Target, an archaeal TATA-box-binding protein: MLATNKARIFPKIVIQNVVASARVKQEIDLHSIVRAFPDVEYRPEVFPGLAFRLKKPKSCVLIFNNGKMVCTGAKSEEESFRVVERVINLLRDAKIISTGEFEFEIQNIVASIDLGDVSIDIERLVYEIGRGIMYEPEQFPGAIYRMDDPKVVFLIFSSGKLVCAGAKKEEEIYRAVDRLVLTLKEIGVL

Starting design, a 66-residue minibinder: MFRVETYRLKNPEGDPNKSWWLVIVSDEEGKVVSSMVLVITKDNDVIRIIPLTPYELIEILKEIEN

The predicted pose of the binder on its target:
Amino acid sequence: MLATNKARIFPKIVIQNVVASARVKQEIDLHSIVRAFPDVEYRPEVFPGLAFRLKKPKSCVLIFNNGKMVCTGAKSEEESFRVVERVINLLRDAKIISTGEFEFEIQNIVASIDLGDVSIDIERLVYEIGRGIMYEPEQFPGAIYRMDDPKVVFLIFSSGKLVCAGAKKEEEIYRAVDRLVLTLKEIGVL
Amino acid sequence: MFRVETYRLKNPEGDPNKSWWLVIVSDEEGKVVSSMVLVITKDNDVIRIIPLTPYELIEILKEIEN
């Protein structure tokens, strides 16, 4: 029964953002980056990190003087790694850093999910799930559902649109969506 | 478990059929793991998701305090 209903729902999942951290084991002279790459943004009186923006793929690498970096805007784990790798290679080629080696970790993946032309009874969903879900429509129009395994948060809207955040692997998003759809069908809100 | 904070933002486009929301997701230690702006229609359709850097989050938070 549940598999039959699941087969009739084809979630459209789009990775919206991948956040990754990286680190080179050396200090980085951020002013040298400004001189070599005039398009970067660095306003240390406002924020201690330098923003190194790429157009293709559209992304941003925040670089800190202690060698830490934060990459955002990538649309896949592989793309996030390649963006960081490219920026590190640019810094090395400009002699700003001496190594191309870096530590890398996916910190967060955000995806949007479209369940199609459906309407979700959020109040019934909240009642049936009970724990780990919050819905206060005067304060936020979506339900906030915390799933333990995979460890993610869903924002659930009556339109059948979802947002999934907190995954550290793309596979976790697909697994989490599968679990959520089964739960919604079991409750009878799909 | 993740903590989720939501804040209604001033609508920069002025369209009364859309609302703009800051969403901050943090881990149990209080570390922000995700921040984004959602644009949501009166029909509760999410039409735009704008991921934020830490720098952009700080700028938006300053505007909320004003």

The site lay along the target's β-strands and their adjoining loops. The binder's own strands covered a hydrophobic patch around target F140, V153, L155 and F157, crossed a polar middle at target N108 and Q16, and led through a loop to a helix beside target F47 and R53. All structures and outcomes here were computed, and nothing was measured.

Trial 1 made S34T in the binder's third strand, where the serine hydrogen-bonded to target N108. Predicted affinity was lower, and the starting design remained the running best. The variant could not be placed reliably on the target, so crowding by the added methyl group is only a guess.

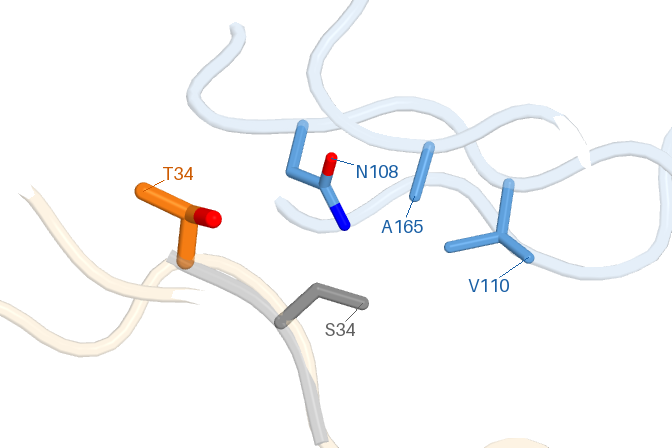
S34T near target N108, V110 and A165, with the old side chain gray, the new one orange and target residues blue. Throughout, dashed lines are the polar contacts of just the one model drawn; some don't hold up in repeat predictions, and the text doesn't count them.

Trial 2 made V4L/V25F in the first two strands. V4 had rested against target I144 and V153, while V25 grazed target V153 and A165. The calculation disfavored the pair and gave no trustworthy binding geometry. Larger side chains may have overfilled the space, though neither was tested alone.

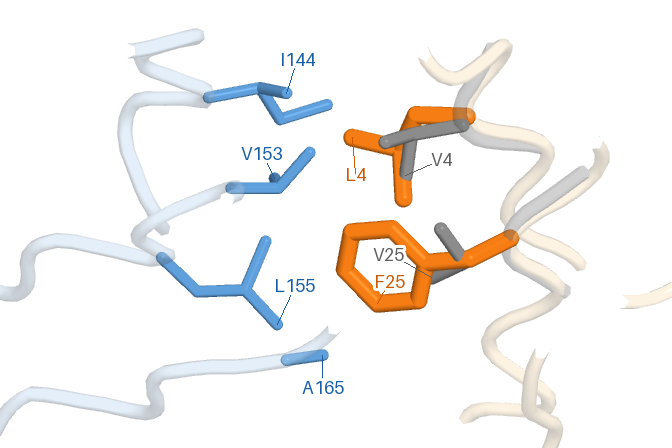
V4L/V25F, laid onto the earlier design's pose, with target I144, V153, L155 and A165.

Trial 3 combined F2I/V33L/Y55Q. F2 had lain against target K151, V152, V153 and G166, the V33 backbone had hydrogen-bonded to target N108, and Y55 had touched target V46 and F47. The predicted effect was about neutral, and the mutations were not kept. I2 lost target G166 but made a backbone hydrogen bond to target R146, L33 leaned on target N108, and Q55 retained only target F47. Gains and losses may have cancelled.

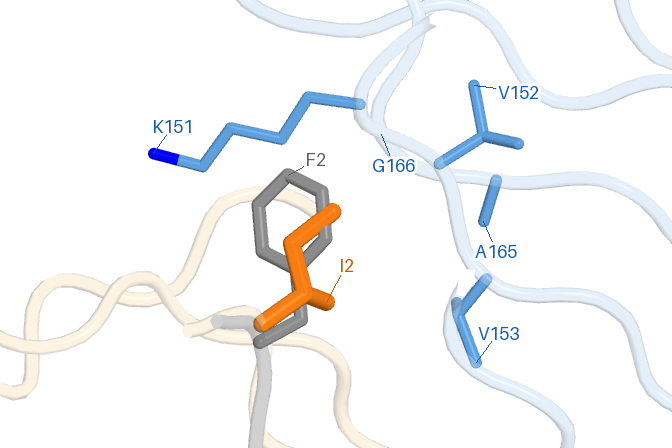
F2I beside target K151, V152, V153 and G166.

Trial 4 made R48V/I49Y in the fourth strand. R48 had lacked a lasting partner, whereas I49 had contacted target Q16 and S112. The modelled interaction got much stronger, and this variant became the running best. V48 took over target Q16, while Y49 made no persistent contact. In the next loop, binder I50 replaced P51 against target N17 and binder L52 met target K58 and T72, although binder I58 left target F47. The strand and loop seem to have settled into a better fit, for which neither mutation can be credited alone.

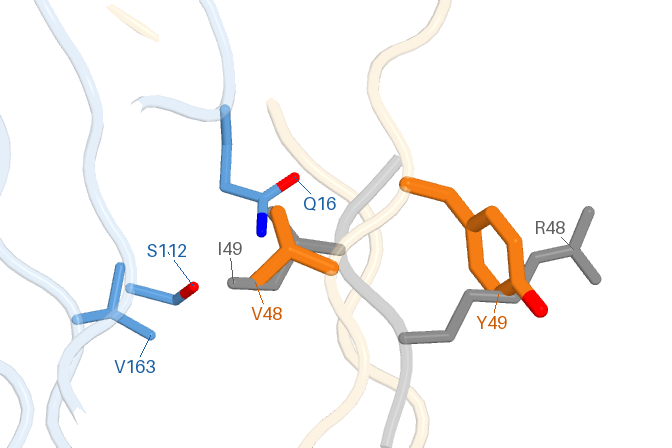
R48V/I49Y with target Q16, S112 and V163.

Trial 5 added N44G/T53S/E56D. N44 had hydrogen-bonded to target S158 and, through its backbone, to target S159. T53 had touched target C60, and E56 had formed a salt bridge with target R53. Predicted affinity was higher, and all three joined the running best. G44 kept the backbone bond, D56 kept the salt bridge, and S53 gained a hydrogen bond to the same arginine. Binder Y55 also reached target A51 and the backbone of target F47. Shorter polar side chains may have let the helix sit closer, but their contributions were not separated from the glycine's.

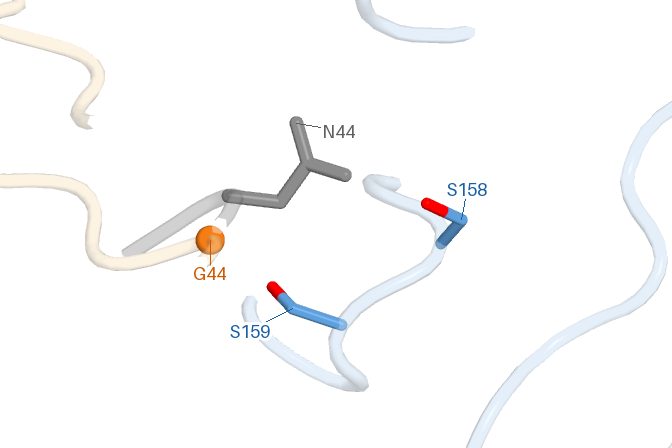
N44G next to target S158 and S159.

Trial 6 made V48A/L52I/Y55A. V48 had covered target Q16, and L52 target K58 and T72. Y55 had nestled among target E41, R43, V46, F47 and A51, hydrogen-bonding to the target backbone at R43, F47 and G49. The predicted effect was strongly negative. A48 and I52 held no stable contacts, A55 kept only target F47, and binder I50 came off target N17. Loss of packing along this whole stretch was the likely cause.

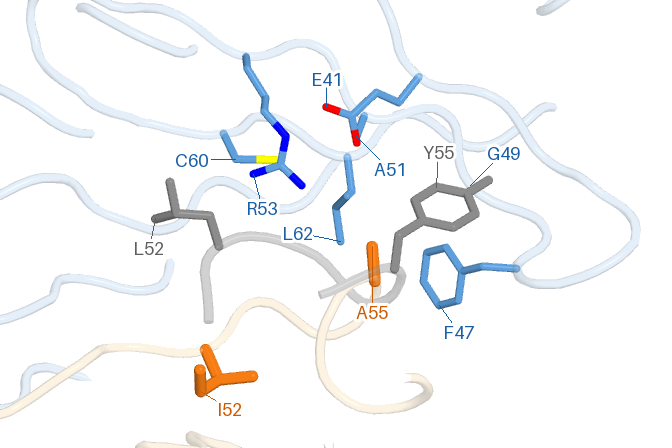
L52I/Y55A with target E41, F47, A51, R53 and C60.

Trial 7 made I50A/S53T in the loop, where I50 had rested on target N17 and S53 had bonded to target R53. This pair was heavily disfavored by the calculation. A50 still touched target N17, but T53 exchanged the hydrogen bond for contact with target C60. Binder P51 moved onto target T72 and G73 as binder L52 lost both its partners, suggesting that the loop had shifted unfavorably.

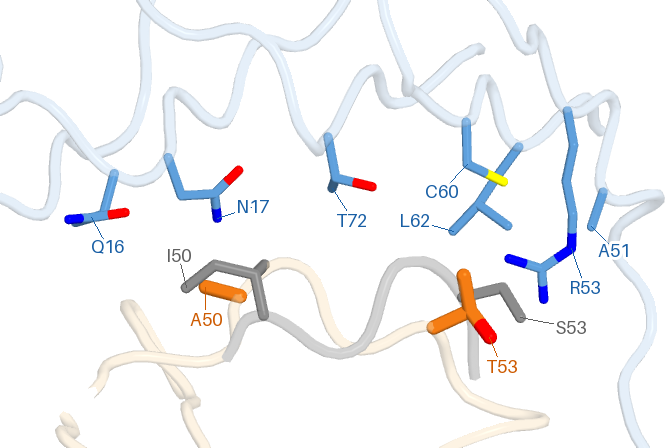
I50A/S53T with target N17, R53, C60 and T72.

Trial 8 tested Y55A alone, replacing the ring and hydroxyl that had engaged the target loop around F47. The modelled interaction got weaker, though by less than in trial 6. A55 merely brushed target E41, presumably because a methyl group offers neither tyrosine's broad surface nor its side-chain hydrogen bonding.

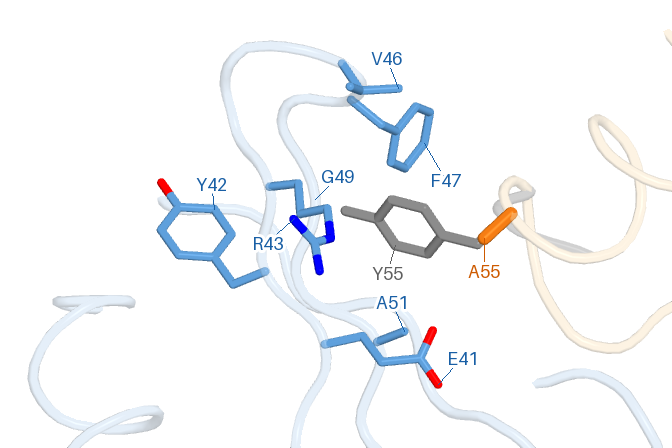
Y55A among target E41, R43, V46, F47, G49 and A51.

Trial 9 tested L52I alone, at the loop position that had contacted target K58 and T72. Predicted affinity was much lower. I52 kept both partners and added target S59 and C60, but binder Y55 lost its hydrogen bond to the backbone of target F47. Branching next to the backbone may have disturbed the lead-in to the helix. Touching more residues did not mean fitting better.

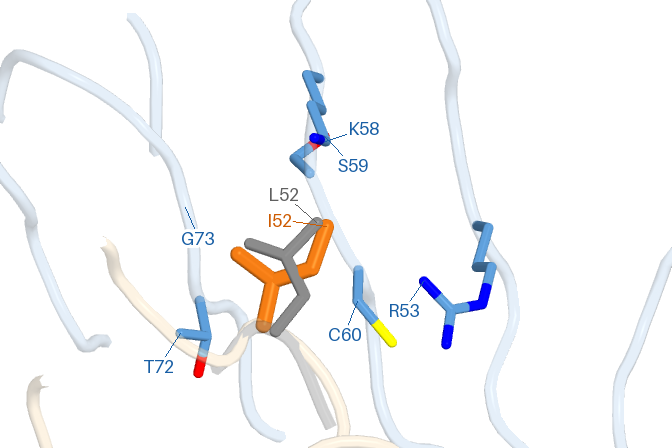
L52I with target K58, S59, C60 and T72.

Trial 10, L52F, put an aromatic ring in place of the same leucine beside target K58 and T72. The calculation disfavored it, less severely than isoleucine. F52 touched target K58, S59 and G73 but lost target T72, so the flat ring probably matched this surface less well.

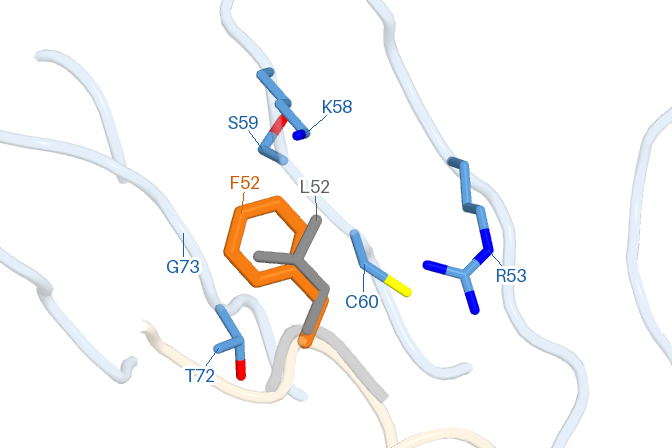
L52F with target K58, S59, T72 and G73.

Trial 11, L52V, shortened the side chain facing target K58 and T72. The modelled interaction got far weaker. V52 reached only target C60. Valine and isoleucine both branch at the β-carbon, and their large penalties suggest that this shape suited the loop poorly.

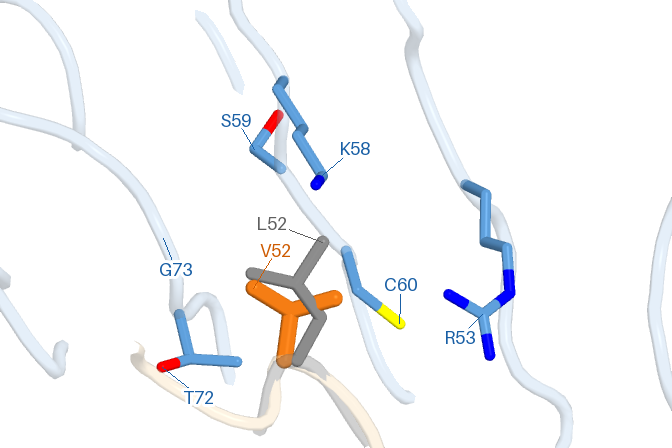
L52V with target K58, C60 and T72.

Trial 12 combined I50H/D56W/I58L. I50 had lain on target N17, D56 had paired with target R53, and I58 had only skimmed target V46. The predicted effect was negative. H50 kept target N17, added target G73 and hydrogen-bonded to the backbone of target Q16, while L58 stayed peripheral. W56 found no stable partner, and binder Y55 lost target A51 and its bond to target F47. The missing salt bridge and looser tyrosine plausibly outweighed the histidine's gains.

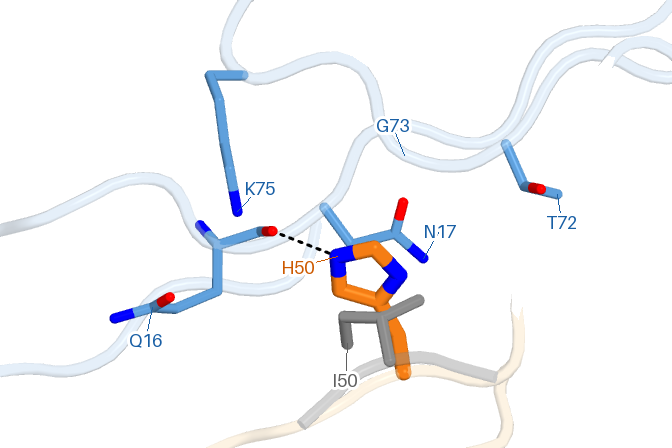
I50H near target Q16, N17 and G73.

Trial 13 made R3K/L52I. R3 had lightly touched target R146, and L52 had sat against target K58 and T72. Predicted affinity was lower than for the running best, still the design from trial 5. K3 made no lasting contact, binder F2 lost a backbone hydrogen bond to target R146, and I52 met target K58, S59 and C60 but not T72. Given trial 9, isoleucine was the likely liability. The contacts do not explain why the penalty was smaller here.

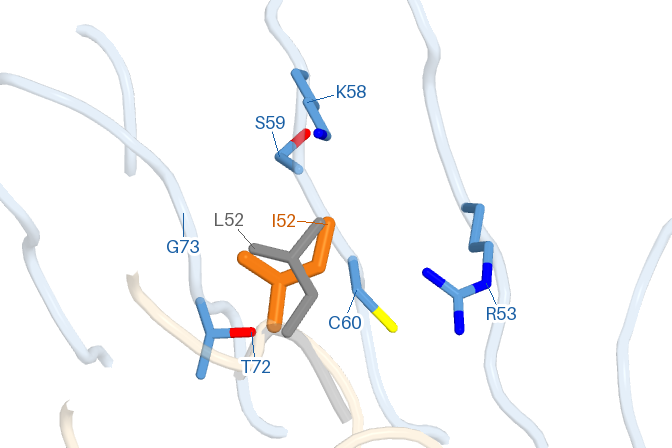
L52I beside target K58, S59, C60 and T72.

Trial 14 made W21M in the second strand, where tryptophan had spanned target Q139, F140 and P141. The calculation favored it, and it entered the running best. M21 contacted only target F140, and binder V25 lost its packing against target V153. A slimmer, flexible side chain might fit the phenylalanine more easily, but the contacts alone do not account for the gain.

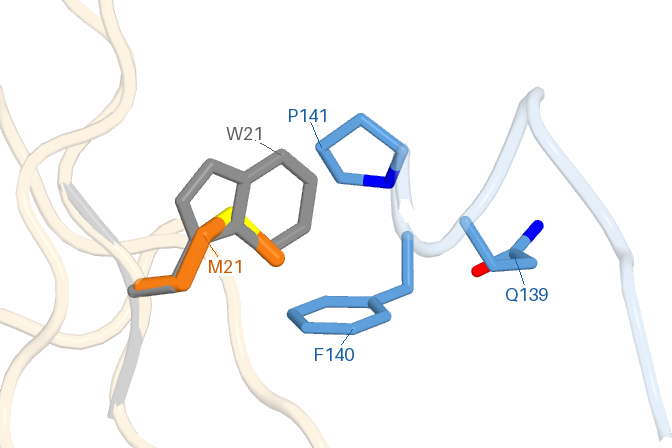
W21M with target Q139, F140 and P141.

Trial 15 made V33A/S53D/D56N. The V33 backbone had bonded to target N108, while S53 and D56 had shared target R53. The predicted effect was strongly negative. A33 kept the backbone bond, and D53 formed a salt bridge with target R53 while touching target A51 and C60, but N56 disengaged. Moving the negative charge may have been a poor substitute for holding the arginine with two residues, although no mutation was isolated.

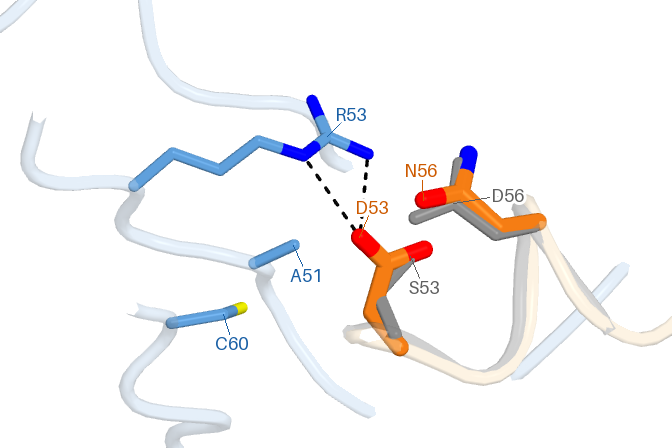
S53D/D56N with target A51, R53 and C60.

The best design overall came from trial 14 and carried W21M/N44G/R48V/I49Y/T53S/E56D, with much higher predicted affinity than the start: MFRVETYRLKNPEGDPNKSWMLVIVSDEEGKVVSSMVLVITKDGDVIVYIPLSPYDLIEILKEIEN

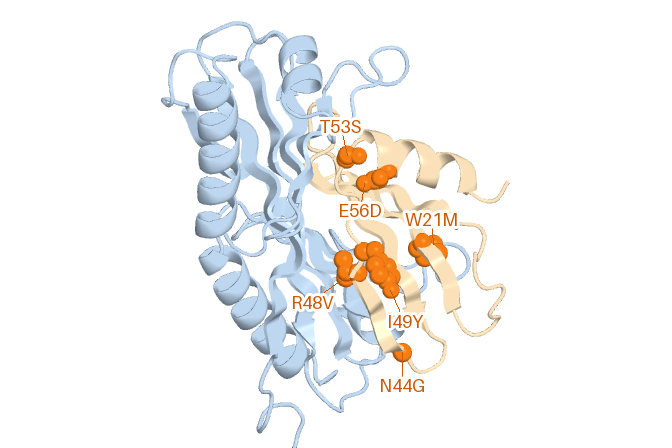
The final complex, with the target pale blue, the binder pale orange and side chains that differ from the start as orange spheres.

Against this target, the predictions favor a binder that covers the hydrophobic patch with nonpolar side chains: F2 and V4 at target V153, M21, V23 and L38 at target F140, and I40 and V46 at target F157. Extra bulk was not rewarded there, since methionine was preferred to tryptophan at position 21 and V4L/V25F was disfavored. Across the polar middle, they favor serine over threonine at binder position 34, facing target N108, and the V48/Y49 pair, with V48 on target Q16 and I50 on target N17.

In the binder's loop and helix, the clearest predicted preferences are leucine at 52, against target K58 and T72, and tyrosine at 55, which joins P54 at target F47. Combined mutations also support serine at 53 with aspartate at 56 around target R53. The predictions argue against β-branched residues or phenylalanine at 52, against alanine at 55 and, less directly, against breaking up the pair that holds the target arginine.